# Edits to an antibody Fv against a CENP-V/GFA domain-containing protein

The target is a CENP-V/GFA domain-containing protein from Alphaproteobacteria.

Target sequence: MHIDGACQCGKITYDAEVDPQDVAICHCTDCQRLTGTAYRVTVSAQRSRFHITSGEPKLYVKTADNGRRRLQFFCSDCGSPIYTTGEDEDAEQVGIRLGTVNQRQEL

Starting Fv, numbered sequentially along each chain: VH: EVQLVQSGGDLVQPGGSLRLSCAVSGFSISDRFMTWVRQAPGRGLEWVSLITLVGKLYYADSVKGRFTISRDNSKNTLYLQMNSLRVEDTAVYYCARMGLGRVPPGQIDYWGQGTLVTVSS VL: DIQMTQSPSALSASVGDRVTITCQASQDIKNYLNWYQQKPGKAPKLLIYDASRLQTGVPSRFSGGGSGTDFTFTISSLQPEDIATYYCHQTKSYRVTFGQGTKVELK

Folding the sequences together gives this model.
């Protein structure tokens, strides 16, 4: 499934190919703090099928309880979260924050 | 405006040491993979070293143990410390920023102007 | 490490000719392949990223294709200002590597 998306202010845009069945929801307290809502929703894409098409996301590094680091990218102008990925070279997935996806109603 | 301004190139003797600097502006150095690439006279591009967003360090086998990549986020500056220099390390050294064509690491989208290191007795 | 082999190492062509350069990876690199142009005395310049995406400001006569291990770079109609050395570059691994370069000369 082809998607595109943008942050609230439009500075950052992207396109991707996603599997609509790969939507994840997290209710943990870290996700609540990171999103400012009761849960976090992401759709997965392969790294080779995800492309920033405009703008430059800002990085926040989160260390999970198991010591692994997640790279969290957001718009520095409007604060919209965009995507996350692992820190290792073999990380094959990115998690796209569903709220920025133009096709979010189809997911 | 993104700029990468290099300094520190010199003529050194074999076995000597040298530190290259790359001052960046227009972005925070901590927001990108940064890399060093060198080019011996009349030769092709050779990757030297890379620092990840979280500070993991990678080196080409030809320089591992002799060269150290580092960054100073407060000065927005990338460094390459070169020890135990050899004649075959003679090259123009480029610092470079890896871009956003996809998730990091990406393609190199900005290059410094290059600085010459000559290792000769 | 992933070896990148370019072919040919040099070529001569006339203004208006179609020029094709190939690049072969020693293992599957998906679409993590970039192309650079370097003129004498200058730093390299990005032309193509992610195998086929044209960098902003690059003329449309430049194109790229391929995936996996076999990639092509094409100049559809050679211009005098295209005389340069061209390099492919893989970013599948954090230990990034370049092809040996292809020198393009005017006939």
């Amino acid at each position: 499934m082809h998607i595109d998306g943008a942050c609230q202010c439009g500075k950052i845009t992207y396109d991707a190919e996603v599997d609509p069945q790969d939507v994840a929801i997290c209710h943990c307290t870290d996700c609540q703090r990171l999103t400012g809502t009761a849960y976090r929703v992401t759709v997965s894409a392969q790294r080779s099928r995800f492309h920033i098409t405009s703008g430059e996301p800002k990085l926040y590094v989160k260390t999970a309880d198991n010591g692994r680091r997640r790279l969290q990218f957001f718009c520095s102008d409007c604060g919209s979260p965009i995507y996350t990925t692992g820190e290792d070279e073999d990380a094959e997935q990115v998690g796209i924050r569903l709220g920025t996806v133009n096709q979010r109603q189809e997911l | 405006e993104v700029q990468l301004v290099q300094s520190g190139g010199d003529l050194v003797q074999p076995g000597g040491s040298l530190r290259l600097s790359c001052a960046v502006s227009g972005f925070s150095i901590s927001d990108r993979f940064m890399t060093w690439v060198r080019q011996a006279p009349g030769r092709g591009l050779e990757w030297v070293s890379l620092i990840t967003l979280v500070g993991k360090l990678y080196y080409a086998d030809s320089v591992k143990g002799r060269f150290t990549i580092s960054r100073d986020n407060s000065k927005n500056t990338l460094y390459l410390q070169m020890n135990s220099l050899r004649v075959e390390d003679t090259a123009v050294y480029y610092c470079a920023r890896m871009g956003l064509g996809r998730v990091p690491p990406g393609q190199i989208d900005y290059w410094g102007q290059g600085t010459l290191v000559t290792v000769s007795s | 490490d992933i070896q990148m082999t370019q072919s040919p190492s040099a070529l001569s062509a006339s203004v208006g000719d179609r020029v094709t350069i190939t690049c072969q990876a020693s293992q599957d690199i998906k679409n993590y392949l970039n192309w650079y142009q370097q003129k004498p005395g200058k730093a390299p310049k990005l032309l193509i990223y992610d195998a086929s995406r044209l960098q902003t400001g690059v003329p449309s006569r430049f194109s790229g294709g391929g995936s996996g291990t076999d990639f092509t770079f094409t100049i559809s109609s050679l211009q005098p200002e295209d005389i340069a050395t061209y390099y492919c570059h893989q970013t599948k691994s954090y230990r990034v590597t370049f092809g040996q370069g292809t020198k393009v000369e005017l006939k």

All structures below, and all outcomes judged from their interfaces, are computational predictions rather than measurements.

## Light N31K

For light N31K, in CDR-L1, the predicted direction of binding is downward. Neither the starting design nor this mutant can be placed reliably on the target, so contacts cannot explain the effect of the longer, positive side chain. The start remains the parent sequence, the best design so far and the basis of the next mutant.

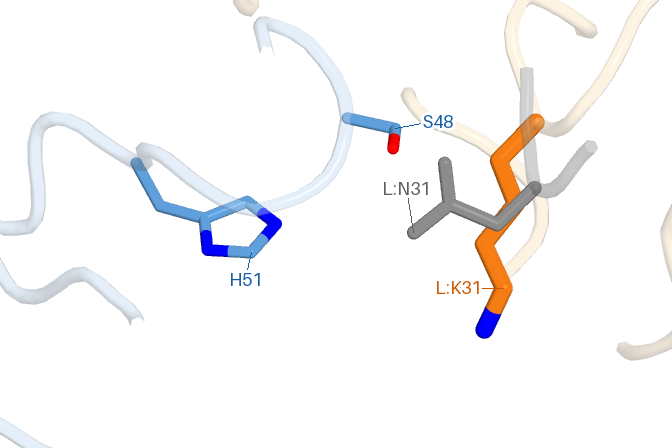
Light N31K near target S48 and H51, with the old side chain gray, the new one orange and target residues blue. In every panel, a dashed line is a polar contact in that particular model; the text follows the consensus of the predictions, so the two can differ.

## Light S93L

With light S93L in CDR-L3, the binder is predicted to underperform the parent sequence. A small hydroxyl-bearing residue becomes a larger hydrophobic one, but the binding mode stays uncertain and offers no explanation. The edit is dropped.

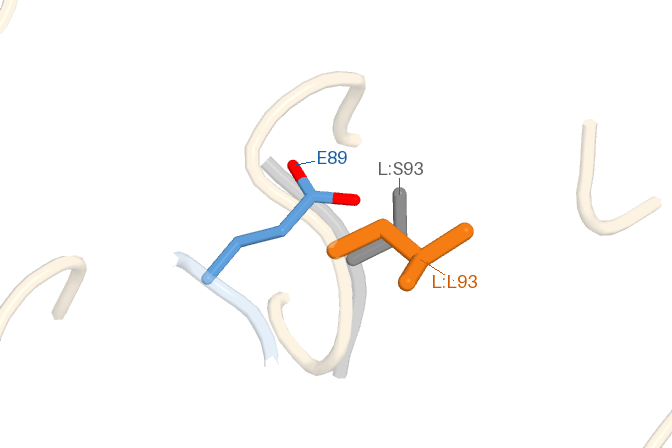
Light S93L beside target E89.

## Heavy G101N

It would seem that heavy G101N leaves modelled affinity higher. The Fv now adopts a credible pose, in which the backbone of this CDR-H3 residue hydrogen-bonds to the backbone of target I52. Since that bond does not use the side chain, asparagine may help by restricting a loop that glycine leaves flexible. This mutant becomes the parent sequence.

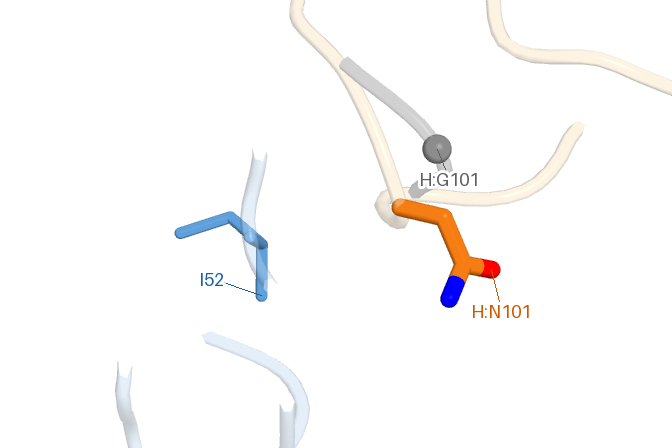
Heavy G101N beside target I52.

## Heavy V54Q + light Y94H

Heavy V54Q + light Y94H probably leaves the binder holding the target less tightly, according to the prediction. In CDR-H2, heavy V54 rests against target V61 and R69, whereas glutamine meets R69 and E87. In CDR-L3, histidine keeps the tyrosine's contacts with target E89 but loses the packing with D88 and the hydrogen bond to the E87 backbone, perhaps for lack of reach. Either edit could be responsible, and neither is kept.

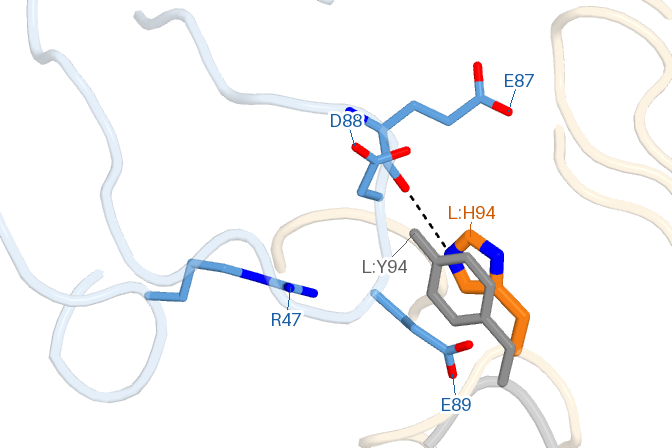
Light Y94H with target R47, E87, D88 and E89.

## Heavy R97N + light D50Y

Checked in silico, heavy R97N + light D50Y looks like a large downgrade. In the parent sequence, heavy R97 of CDR-H3 forms a salt bridge with target E56, while light D50 of CDR-L2 lies against target H51 and hydrogen-bonds to it. The mutant has no reliable placement and is discarded. The lost charges or the bulky ring may be the cause, but their effects cannot be separated.

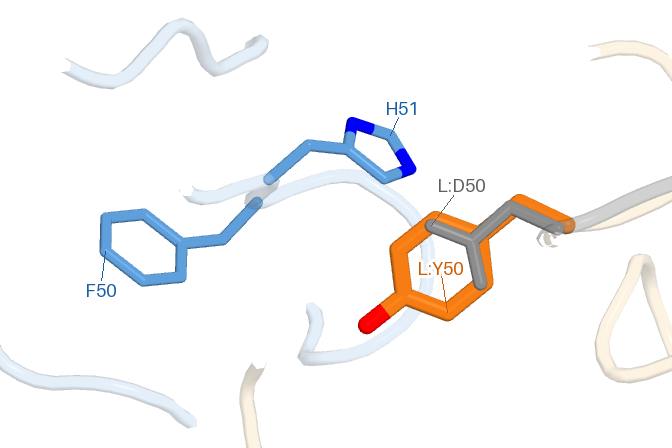
Light D50Y with target F50 and H51.

## Heavy N101D

The computed affinity of the heavy N101D mutant decreases. Aspartate preserves the backbone bond to target I52, but heavy R102 loses its hydrogen bond to target H51, and heavy L100 shifts from target P57 to F73. Aspartate and asparagine are similar in shape, so the negative charge, possibly unwelcome near target E56, is the likelier cause. Asparagine stays.

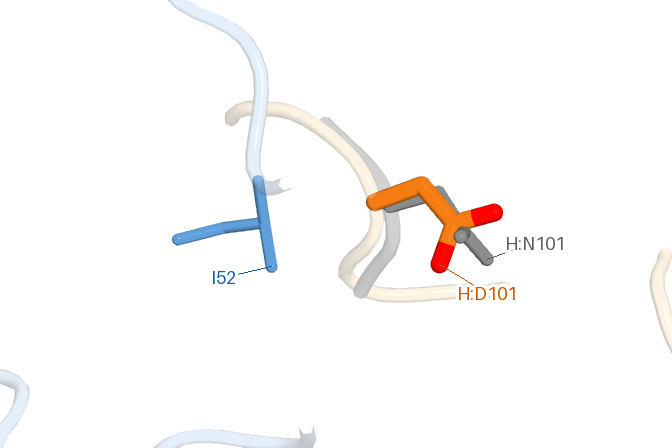
Heavy N101D beside target I52.

## Heavy L53P + light Y32W

Heavy L53P + light Y32W moves predicted binding upward. In CDR-H2, proline retains the leucine's contact with target L59. In CDR-L1, tryptophan gives up the tyrosine's hydrogen bond to the target S48 backbone but covers R47 as well as S48.

Elsewhere, heavy F33 meets target L71, and the backbones of heavy V54 and L100 bond to target R69 and E56, respectively. Salt bridges from heavy D31 to target K58 and from heavy R97 to target E56 disappear. A stiffer loop, a broader ring or both could account for the gain, and the pair enters the parent sequence.

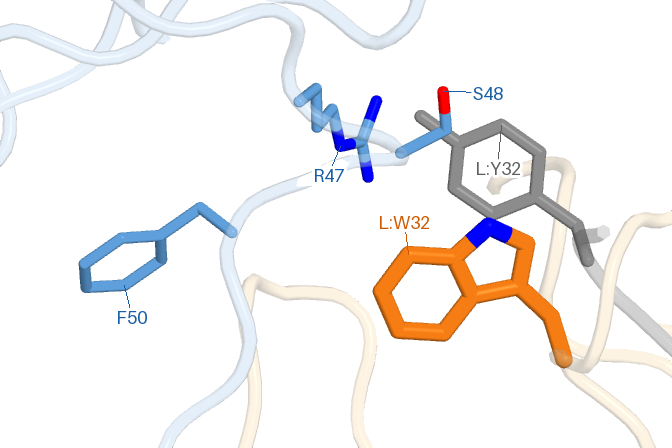
Light Y32W with target R47, S48 and F50.

## Heavy L100F + light N31I

With heavy L100F + light N31I in place, the binder is expected to fall far short of the parent sequence. Heavy L100 had fitted against target E56 and F73, with a backbone bond to E56, whereas light N31 only grazed target H51. No dependable pose survives. Crowding by the rigid phenyl ring is plausible, although the isoleucine may contribute. Both edits are dropped.

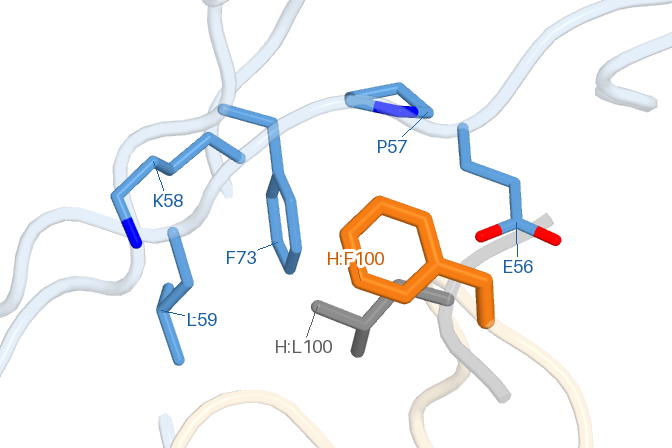
Heavy L100F among target E56, P57, K58, L59 and F73.

## Light Y94L

Light Y94L appears to leave computed affinity lower. Leucine still lies against target D88 and E89, but the hydrogen bonds to the E87 backbone and to E89 are gone. Hydrophobic bulk alone seems a poor substitute for a hydroxyl-bearing ring at this polar loop, and tyrosine is retained.

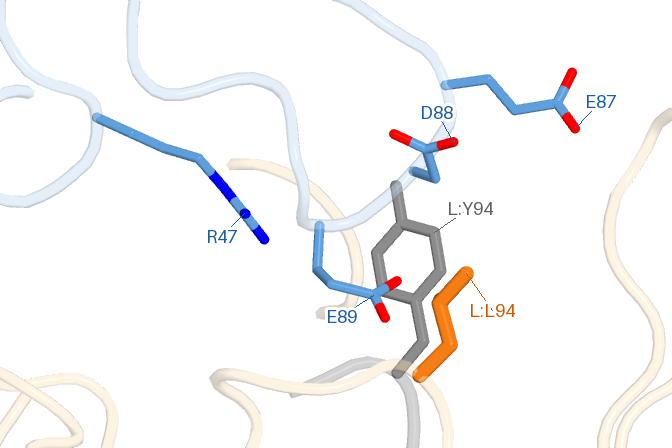
Light Y94L with target R47, E87, D88 and E89.

## Light N31Q

In the model, light N31Q probably tightens binding. Where asparagine merely brushed target H51, glutamine settles against target S48 and hydrogen-bonds to its backbone. The extra methylene plausibly brings the amide within reach. CDR-H3 also adjusts: heavy P104 gains target T85, while heavy L100 and V103 release target F73 and Y83. The edit joins the parent sequence.

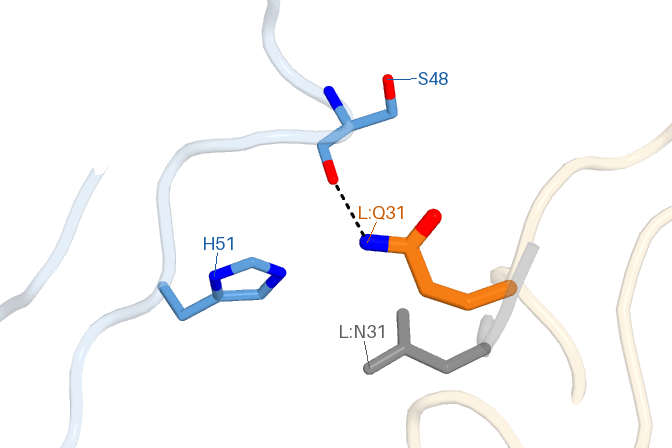
Light N31Q with target S48 and H51.

## Heavy Q107R

On computational inspection, heavy Q107R looks like a downgrade. Neither residue at this CDR-H3 position touches the target consistently, so the added charge may act indirectly through the loop. Heavy N101 moves from target E56 to I52 and G55, heavy V103 leaves target F50, and heavy F33 leaves target L71. Glutamine stays.

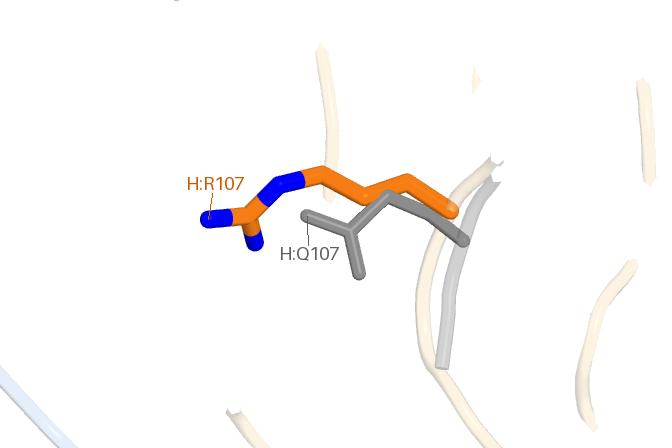
Heavy Q107R, with no target residue near enough to be drawn.

## Light Q31N + light R53Q

Predicted affinity decreases for the light Q31N + light R53Q mutant. The restored asparagine bonds to target H51 instead of the S48 backbone. In CDR-L2, light R53 had lain along target H51 and bonded to the I52 backbone, while the shorter glutamine makes no lasting contact. Because the first edit undoes an earlier gain, the cost of the second is uncertain. Neither is kept.

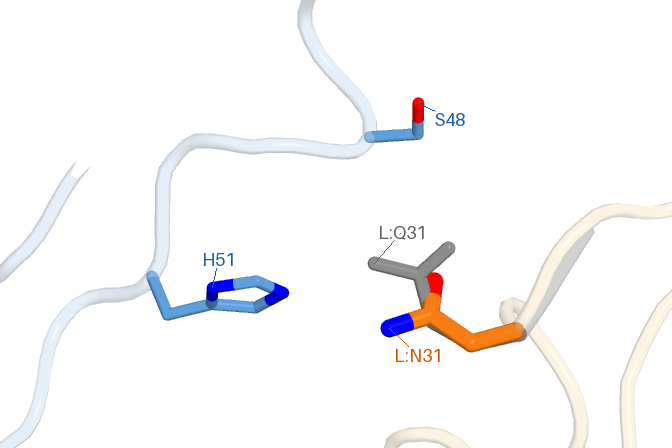
Light Q31N with target S48 and H51.

## Heavy F33Y

Heavy F33Y moves predicted binding in neither direction to any clear extent. Phenylalanine in CDR-H1 sits against target L71, which tyrosine only skims. Heavy P104 loses target L71 and T85, while heavy L100 and V103 regain target F73 and Y83. These exchanges may roughly cancel, and the parent sequence is unchanged.

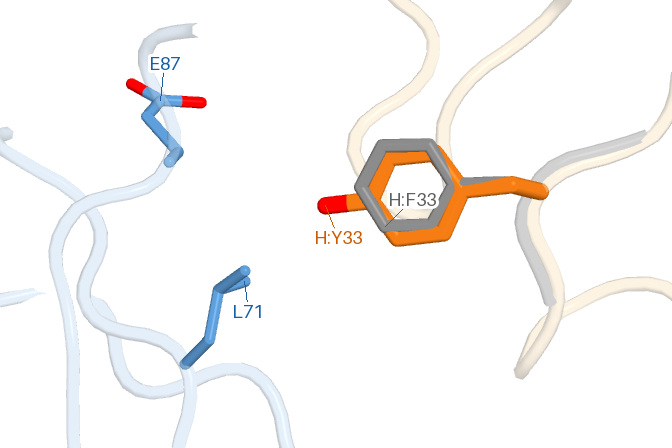
Heavy F33Y with target L71 and E87.

## Light Y94I

Carrying light Y94I, the modelled binder underperforms the parent sequence by a wide margin. Isoleucine sustains none of the tyrosine's contacts with target E87, D88 and E89, and neighbouring light S93 loses its hydrogen bond to target E89. Branching close to the backbone may disturb CDR-L3 in a way that leucine does not. The edit is discarded.

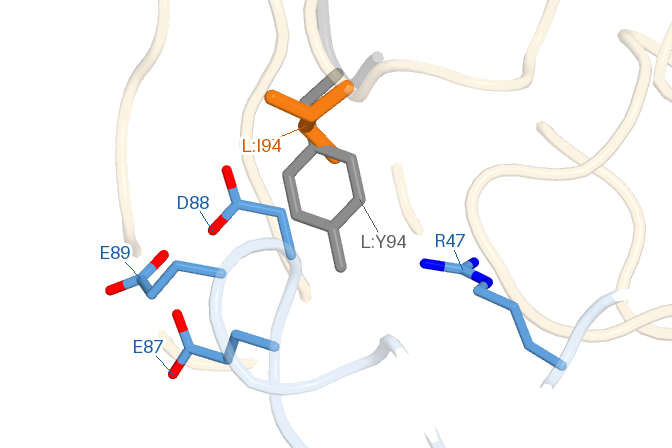
Light Y94I with target R47, E87, D88 and E89.

## Heavy D31N + heavy Q107R

Heavy D31N + heavy Q107R would seem to lower the expected affinity. In CDR-H1, aspartate has only glancing contact with target K58 and L59, while asparagine rests on L59. The arginine again finds no stable partner, and the same contacts with target F50, E56 and L71 are lost as with heavy Q107R alone. That edit may therefore explain the decline, leaving the effect of heavy D31N unresolved. Both are dropped.

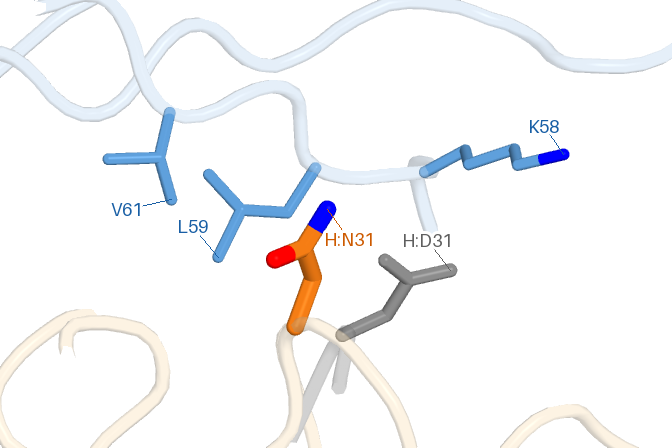
Heavy D31N with target K58, L59 and V61.

## Light Y94R

Light Y94R probably loosens binding greatly, the prediction suggests. A positive charge might seem suited to target E87, D88 and E89, yet the mutant cannot be positioned with confidence. Tyrosine engages this loop through packing and hydrogen bonds involving backbone atoms, so fit seems to matter more here than opposite charge. Tyrosine stays.

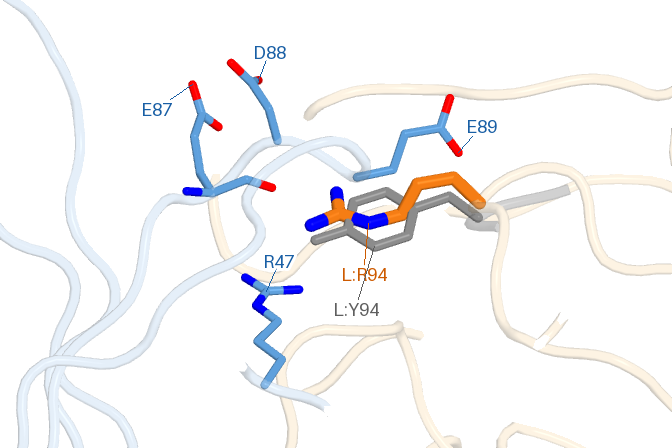
Light Y94R laid onto the parent sequence's pose, with target R47, E87, D88 and E89.

## Heavy R97K

Tested in silico, heavy R97K looks like a step down. Arginine scarcely reaches target E56 in the current parent sequence, whereas lysine forms a salt bridge with it, and heavy L100 regains target F73. These added contacts do not explain the decline, and the edit is not kept.

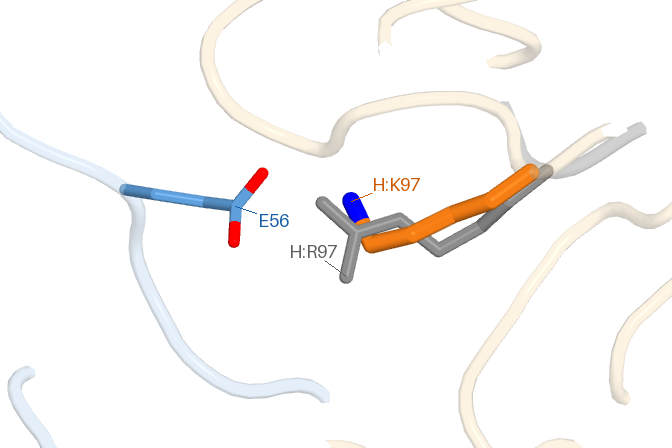
Heavy R97K beside target E56.

## Heavy L100K

The predicted affinity of the heavy L100K mutant decreases sharply. Leucine lies against target E56 and bonds to it through the binder's backbone; with lysine, no trustworthy pose emerges. Despite the nearby acid, the hydrophobic surroundings of target L59 and F73 may accommodate a charge poorly. Leucine is retained.

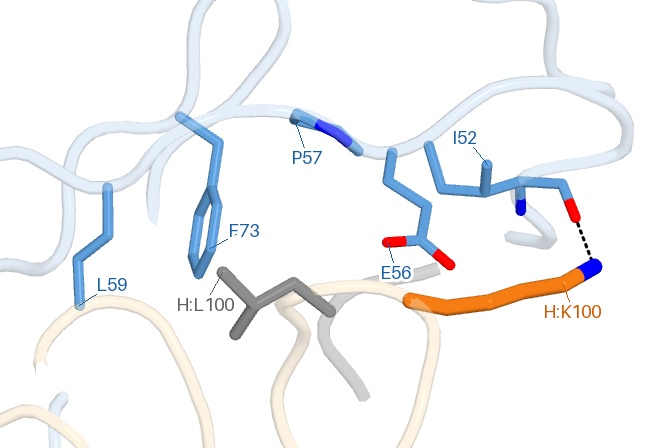
Heavy L100K among target I52, E56, P57, L59 and F73.

## The resulting design and the target's preferences

The best design overall is heavy L53P + heavy G101N + light N31Q + light Y32W. It is predicted to bind far better than the start, and its interface is modelled with confidence.

Final sequence: VH: EVQLVQSGGDLVQPGGSLRLSCAVSGFSISDRFMTWVRQAPGRGLEWVSLITPVGKLYYADSVKGRFTISRDNSKNTLYLQMNSLRVEDTAVYYCARMGLNRVPPGQIDYWGQGTLVTVSS VL: DIQMTQSPSALSASVGDRVTITCQASQDIKQWLNWYQQKPGKAPKLLIYDASRLQTGVPSRFSGGGSGTDFTFTISSLQPEDIATYYCHQTKSYRVTFGQGTKVELK

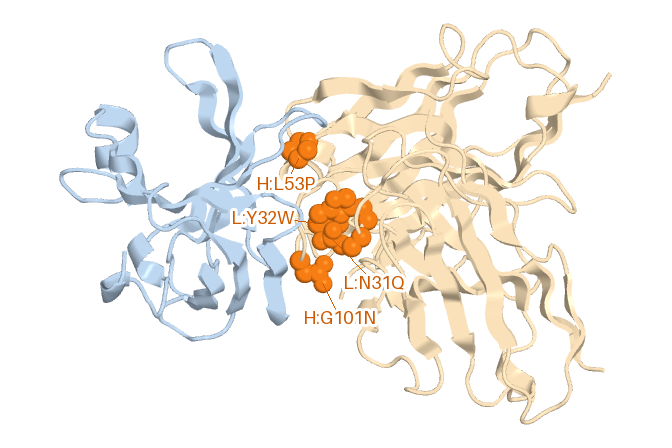
The final complex, with the target pale blue, the binder pale orange and side chains that differ from the start as orange spheres.

On the light chain, the predictions favor tyrosine at position 94, where it packs and hydrogen-bonds along the target's E87 to E89 loop, supported by light S93 and a salt bridge from heavy K56. At target R47 and S48, they favor a neutral amide at light 31 long enough to reach the S48 backbone, beside a broad aromatic at light 32, although tryptophan is tested only together with heavy P53. The long side chain of light R53 spans target H51 and I52.

On the heavy chain, the favored design sets nonpolar residues against the target's strands: heavy F33 and P104 at target L71, heavy P53 at target L59, heavy V54 at target V61, and heavy V103 at target F50. Around target E56, which forms a salt bridge with heavy R32, the predictions prefer leucine at heavy 100 and neutral asparagine over glycine or aspartate at heavy 101.

The predictions disfavor aliphatic replacements for light Y94, lysine at heavy 97 and arginine at heavy 107. They particularly discourage adding positive charge at light 94 or heavy 100 merely because target acids lie nearby. On this surface, close fit and hydrogen bonds involving the backbone appear to be better guides than additional salt bridges.